# Nanobody mutants against MSMEG_3845

The target was the UPF0235 protein MSMEG_3845 from Mycolicibacterium smegmatis.

Target sequence: MSETVVVRVKPGSRKGPLVETADDGTLTIYVQERAVDGKANAAVTKLLAAHLGVPPSRVELASGATARLKRFRIS

Starting nanobody, numbered sequentially along the chain: QVQLQESGGGLVQAGGSLRLSCAASGRTDSIKRMAWFRQTPGKEREFVAAISWSNGVALYADSVKGRLTISRGNAKNTVSLQMNVLKPDDTAVYYCAAGINNDFQSYDYWGQGTQVTVSS

In silico complex, binder last:
Amino acid sequence: MSETVVVRVKPGSRKGPLVETADDGTLTIYVQERAVDGKANAAVTKLLAAHLGVPPSRVELASGATARLKRFRIS
Amino acid sequence: QVQLQESGGGLVQAGGSLRLSCAASGRTDSIKRMAWFRQTPGKEREFVAAISWSNGVALYADSVKGRLTISRGNAKNTVSLQMNVLKPDDTAVYYCAAGINNDFQSYDYWGQGTQVTVSS
């Protein structure tokens, strides 16, 4: 059974690569890749997997491919 | 349907350690993850850490990472919070929470809380 996590993505950010886990439990992931390049989702997926300590194959974008709020499935 | 009981709170000197425990009872087969939150007077309750039952993945607030460790307890349906290098700012009521849906950031059941007081 897999669980999902919601991530707010900040593409094109000089702060990236960075994962922040706020005091309310929300995740914000900063990547330098711009949304228009089509590379931001892959960068976010890799950062989230590293943050959680799991292989990238266990992290899957479930919804929000074109949105700043993205839902990932963690297996 | 699910009851949560925290234990292990108390008074500790700054720099010290404390281990909190939370035991779940009732319909515990529905629990997917457990978490710790904390609240100081006059402030909103804040996330500390959570752990998934199915895959053991843990998530921490940045403010506690490296000092606090969530883990599944030795007893069935328990979770622990190991608290190291405690600071007066860690003084709070600590609440255990349990989630029964797939949303890692949503919690359905809450304990009554246990007080942790860190003296300087």

All structures and binding changes reported here were predicted by a computational model, and none was measured.

## 1. S54F+L59Y

S54F+L59Y produced much weaker predicted binding. In the starting binder's CDR2, S54 had only grazed target M1 and E3, while L59 lay against target T21 and L27. The mutant had no reliable pose, so the effects of the two aromatic rings could not be separated, and neither was kept.

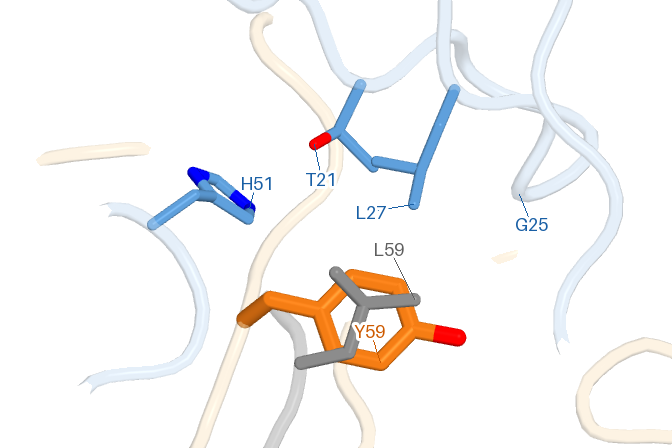
L59Y near target T21, G25, L27 and H51, with the old side chain gray, the new one orange and target residues blue. Only one of the repeated predictions is pictured each time, with dashes for its possible hydrogen bonds; the description keeps to bonds found in a majority of the models.

## 2. L59F

For the L59F mutant, binding probably deteriorated, and the model could not place the binder with confidence. Phenylalanine is hydrophobic like leucine, but its rigid ring may have fitted poorly beside target T21 and L27. L59 was retained.

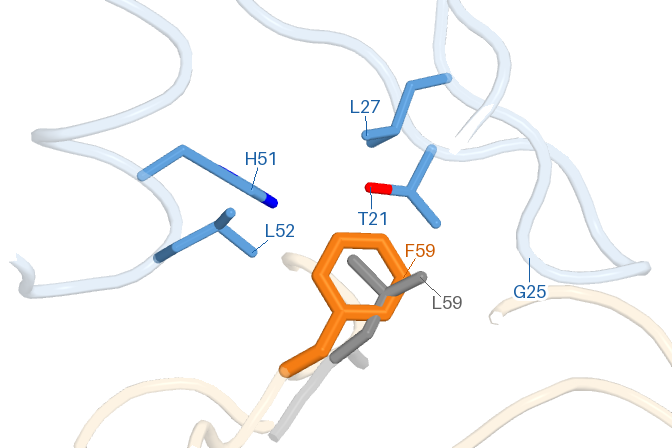
L59F near target T21, G25, L27, H51 and L52.

## 3. L59I

Carrying L59I, the binder was predicted to bind about as well as the parent sequence. I59 rested on target L52 instead of T21 and L27, and binder framework residue F47 took up contact with T21. An aliphatic side chain of the same size thus appeared tolerable, but the mutation was not adopted.

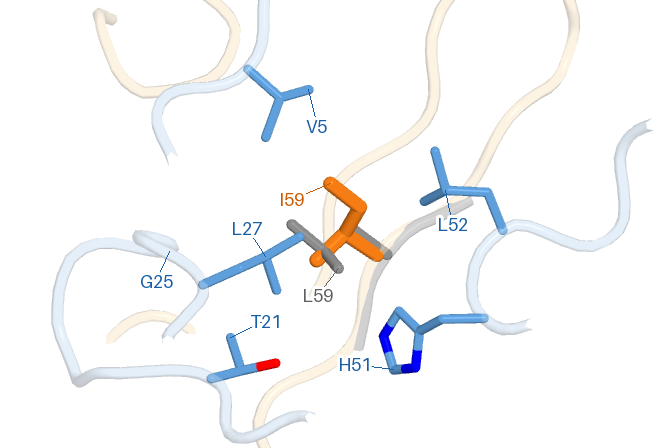
L59I near target V5, T21, G25, L27, H51 and L52.

## 4. R33K+F104K

R33K+F104K led to a large loss of predicted binding, with no dependable pose. Binder R33 in CDR1 had formed a salt bridge with target E3, while F104 in CDR3 had contacted E3 and shared a backbone hydrogen bond with T4. Lysine preserves arginine's charge but not its geometry, and it lacks phenylalanine's broad nonpolar face. Either change could have been responsible, and both were discarded.

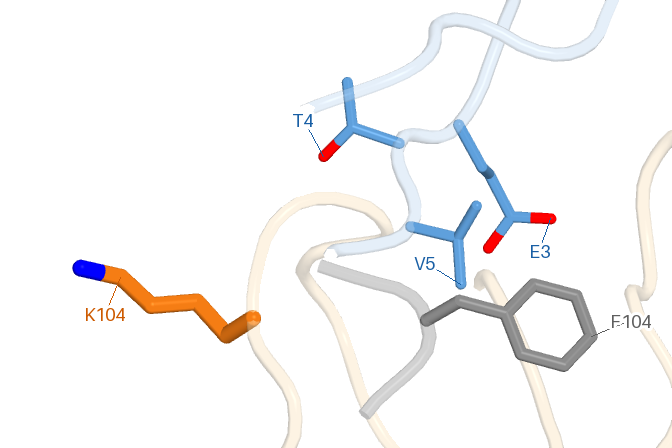
F104K, laid onto the parent's pose, near target E3, T4 and V5.

## 5. S52N+A58S

For S52N+A58S, binding probably deteriorated sharply. In the parent's CDR2, S52 had hydrogen-bonded to target E3, and A58 had only brushed target L52. The longer asparagine may have disturbed that bond, but the pose was uncertain and the mutations were not separated. Neither was carried forward.

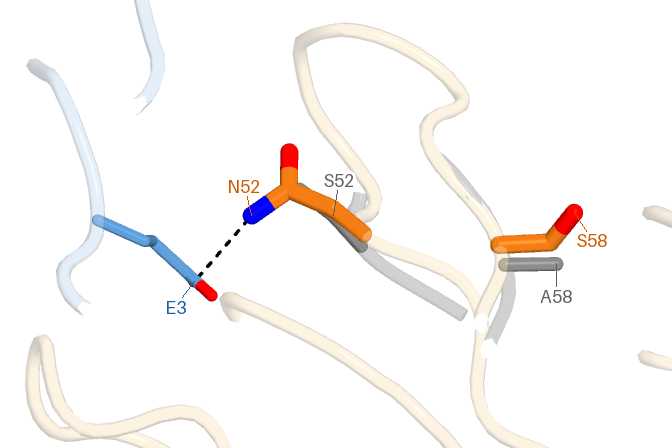
S52N+A58S with target E3.

## 6. K32R+S54H

With K32R+S54H, the binder improved on the parent sequence in predicted binding. In CDR1, R32 kept the lysine's contact with target M1 and added a hydrogen bond to the S2 backbone. H54 settled against M1, which serine had scarcely reached. Binder F47 also gained contact with target T21, and binder S52 packed against E3. A firmer hold on the target's N-terminus may explain the gain, although neither mutation could be credited alone. This mutant became the parent sequence.

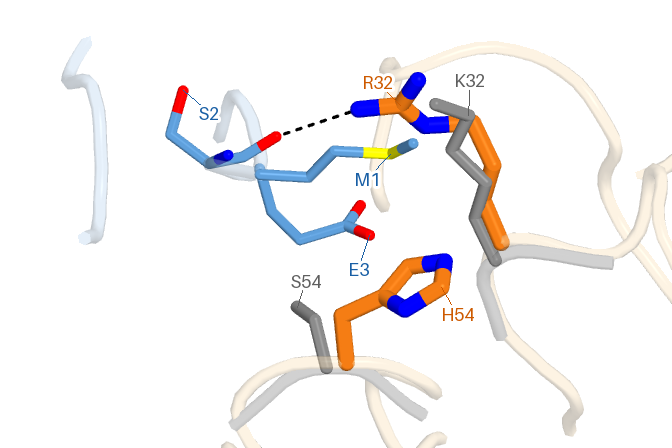
K32R+S54H near target M1, S2 and E3.

## 7. S52H

S52H resulted in much weaker predicted binding and no credible pose. It removed the serine that both packed against and hydrogen-bonded to target E3. Together with the earlier S52N-containing mutant, this suggested that a larger polar side chain could not replace the compact hydroxyl. S52 stayed.

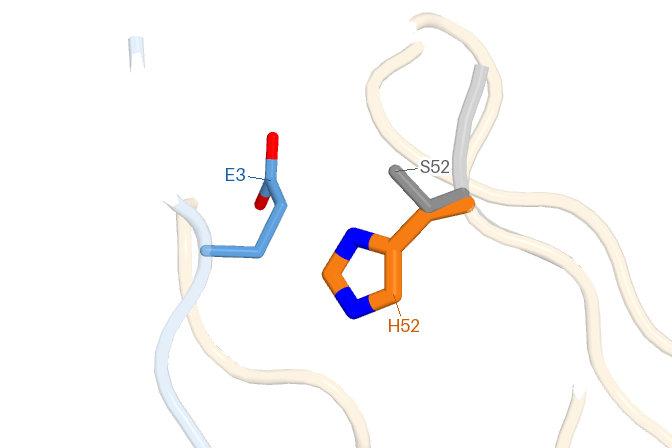
S52H with target E3.

## 8. N55I

For the N55I mutant, binding probably improved greatly. N55 in CDR2 had made only marginal contact with target M1, E3, I74 and S75. Isoleucine packed against E3, I74 and S75, and its backbone hydrogen-bonded to target R58. A branched hydrophobic side chain plausibly suited this surface between the target's two ends, outweighing the packing lost by binder R32 on M1 and binder S52 on E3. N55I entered the parent sequence.

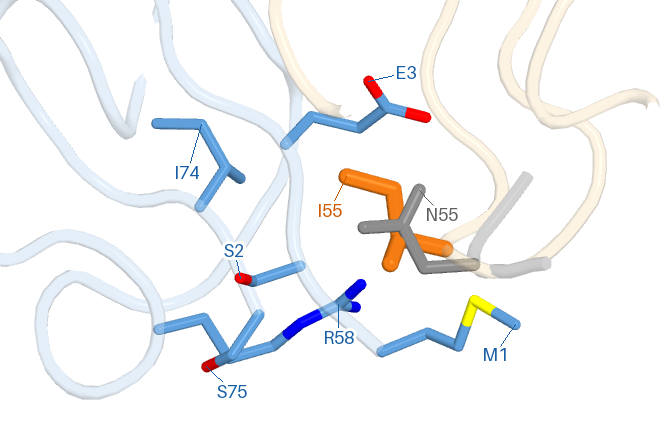
N55I near target M1, S2, E3, R58, I74 and S75.

## 9. N102S

Carrying N102S, the binder was essentially unchanged in predicted binding. Both residues at this CDR3 position made a backbone-to-backbone hydrogen bond with target T4, which probably explains why the side chain mattered little. N102 was retained.

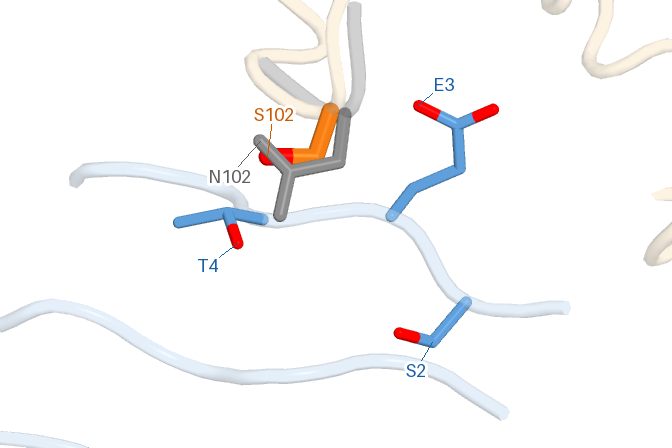
N102S near target S2, E3 and T4.

## 10. V57I+F104V

V57I+F104V gave weaker predicted binding. I57 in CDR2 lay on target L52 as valine had. V104 preserved the phenylalanine's contacts with target E3 and V5 and its backbone bond to T4, and also packed against T4. Elsewhere, binder R32 regained M1, while L59 lost T21. These contacts did not clearly explain the decline, and both mutations were dropped.

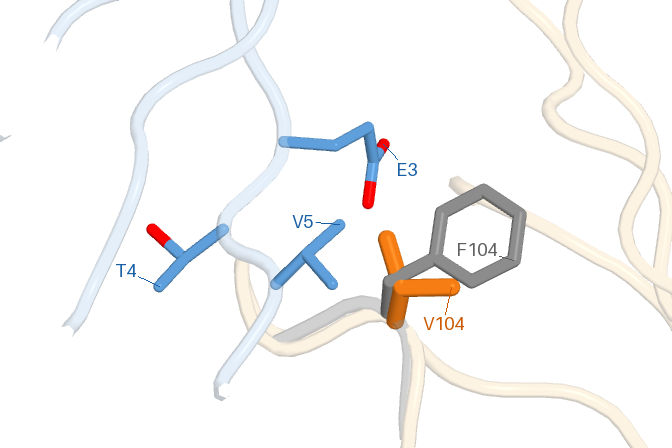
F104V near target E3, T4 and V5.

## 11. H54F+L59Y

For H54F+L59Y, binding probably deteriorated severely. F54 touched target E3 as well as M1. Y59 kept T21 and L27, reached H51 and L52, and hydrogen-bonded to the G25 backbone. Binder S52 also bonded to E3, and I55 met S2. The added contacts did not account for the loss, although it matched the earlier mutants with a ring at binder position 59. The parent sequence was unchanged.

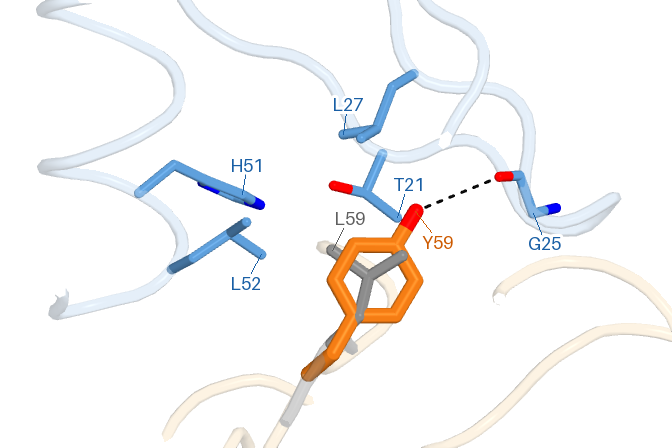
L59Y near target T21, G25, L27, H51 and L52.

## 12. I55R

With I55R, the binder was strongly impaired in predicted binding relative to the parent sequence. R55 touched target S75 and hydrogen-bonded to the M1 backbone, but lost isoleucine's packing on E3 and I74 and the backbone bond to R58. It also brought a positive charge close to R58, so repulsion probably compounded the lost packing. Farther away, the backbone of binder Y60 bonded to target T21, while L59 lost that contact and D62 lost its backbone pairing with T21. I55 was kept.

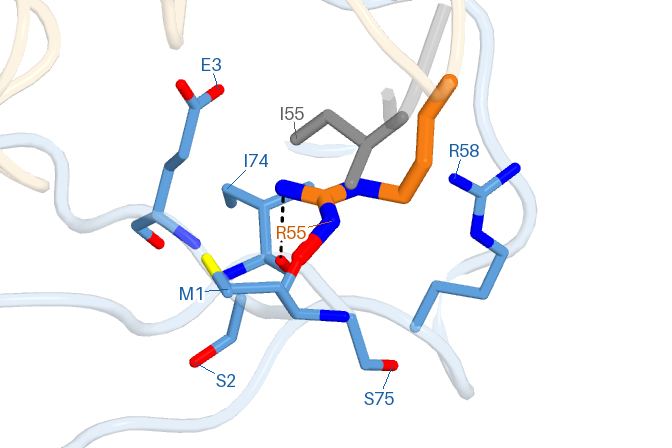
I55R near target M1, S2, E3, R58, I74 and S75.

## 13. H54S

H54S, which restored the starting residue, produced tighter predicted binding. Serine maintained the contact with target M1 and added a hydrogen bond to E3, as did binder S52. Binder I55 exchanged S75 for S2, and Q105 gained contact with V5. With I55 present, a small hydroxyl apparently suited the E3 carboxylate better than histidine did. This mutant became the parent sequence.

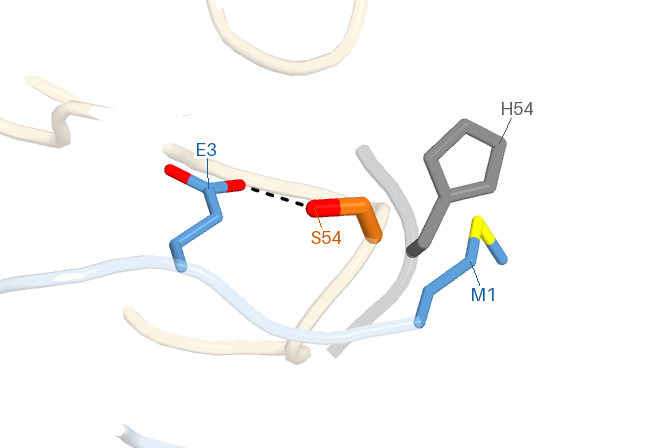
H54S near target M1 and E3.

## 14. L59Y

For L59Y on its own, binding probably deteriorated sharply. Y59 still touched target T21 but lost leucine's contact with L27. Tyrosine alone was therefore sufficient for a large predicted loss, supporting the inference that this site accommodated aliphatic side chains better than aromatic rings. L59 stayed.

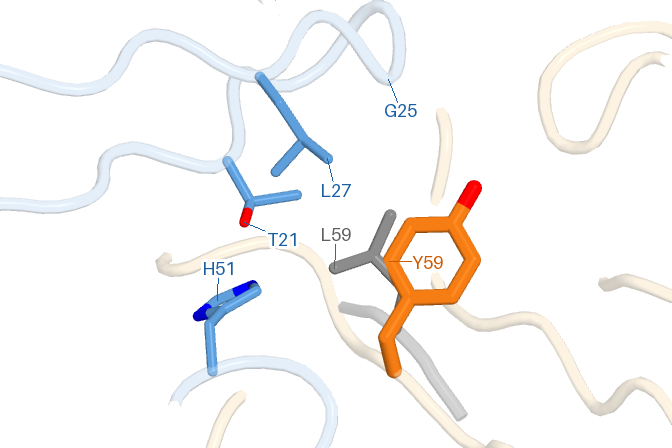
L59Y near target T21, G25, L27 and H51.

## 15. N102S

Carrying N102S, the binder was predicted to bind about as well as the updated parent sequence. The backbone bond to target T4 again persisted, although binder V57 lost contact with L52. The mutation was not adopted.

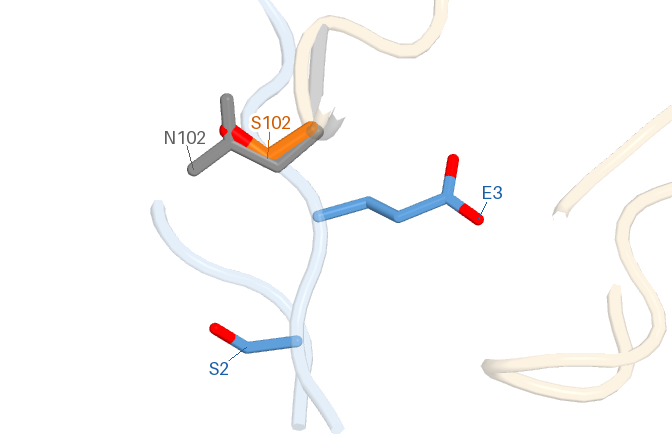
N102S near target S2 and E3.

## 16. I55N

I55N caused a large drop in predicted binding. Asparagine hydrogen-bonded to the backbone of target I74 and touched S75, but gave up the packing on S2, E3 and I74 and the bond to R58. Binder S54 shifted its hydrogen bond from E3 to the M1 backbone, and binder S52 packed against E3. The new polar contacts apparently could not replace isoleucine's nonpolar fit, and I55 was retained.

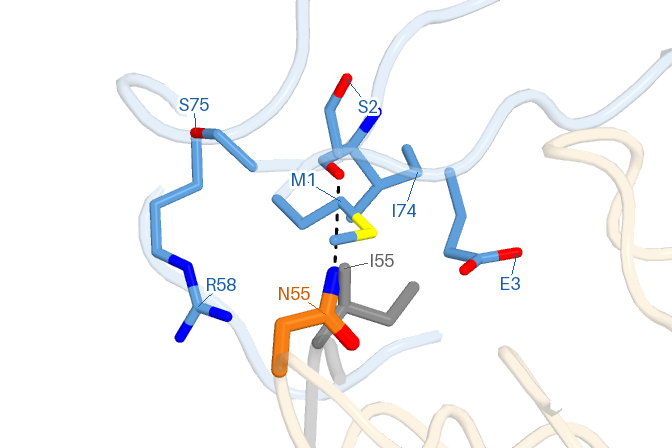
I55N near target M1, S2, E3, R58, I74 and S75.

## 17. V57T

For the V57T mutant, binding probably deteriorated. Threonine resembles valine in shape but has a hydroxyl in place of one methyl group. It traded packing on target L52 for a hydrogen bond to that residue's backbone, and binder Q105 lost contact with V5. Nonpolar contact seemed preferable here, and V57 was kept.

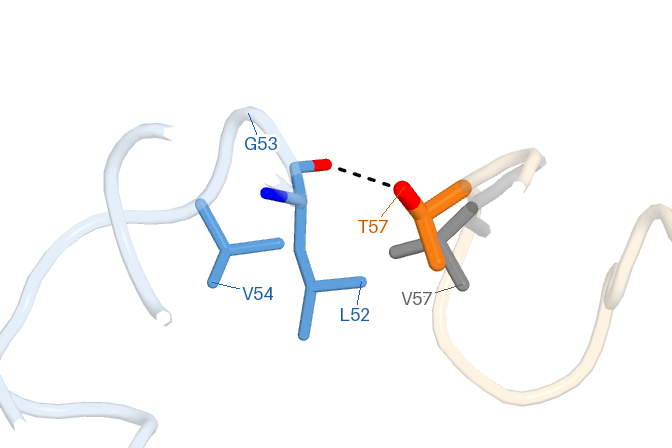
V57T near target L52, G53 and V54.

## Final design and target preferences

The best design was the mutant from section 13, which differed from the start by K32R+N55I and was predicted to bind far better, with a confidently modelled interface.

Final sequence: QVQLQESGGGLVQAGGSLRLSCAASGRTDSIRRMAWFRQTPGKEREFVAAISWSIGVALYADSVKGRLTISRGNAKNTVSLQMNVLKPDDTAVYYCAAGINNDFQSYDYWGQGTQVTVSS

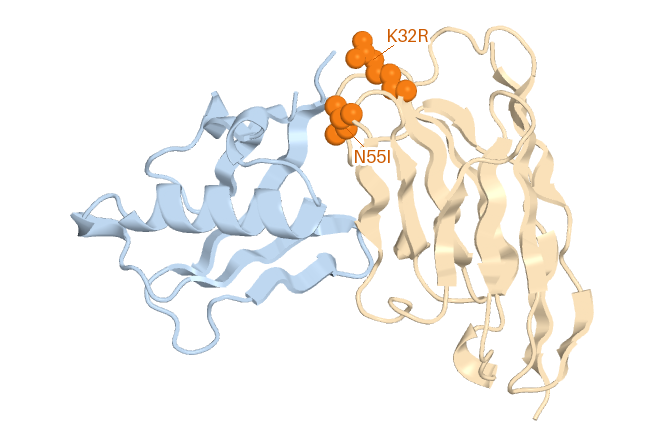
The final complex, with the target pale blue, the binder pale orange and the side chains that differ from the start as orange spheres.

The predictions most clearly favored a branched hydrophobic residue at binder position 55, where isoleucine covered target S2, E3 and I74. Around target E3, they favored small hydroxyls at binder positions 52 and 54, alongside the R33 salt bridge. Binder R32 bonded to the target S2 backbone, although its individual benefit was not established.

Aliphatic side chains were preferred at binder position 57, against target L52, and at position 59, against T21 and L27. In CDR3, N102 and F104 paired with the target T4 backbone, with serine tolerated at 102, while Q105 contacted V5 and V6. Framework residues F47 and D62 held the target's E20–G25 stretch but were not varied.

The predictions argued against aromatic rings at binder position 59, a bulkier residue at 52, threonine at 57, and asparagine or arginine at 55, the latter placing a like charge beside target R58. Replacements of R33 and F104 also fared poorly, though only in double mutants.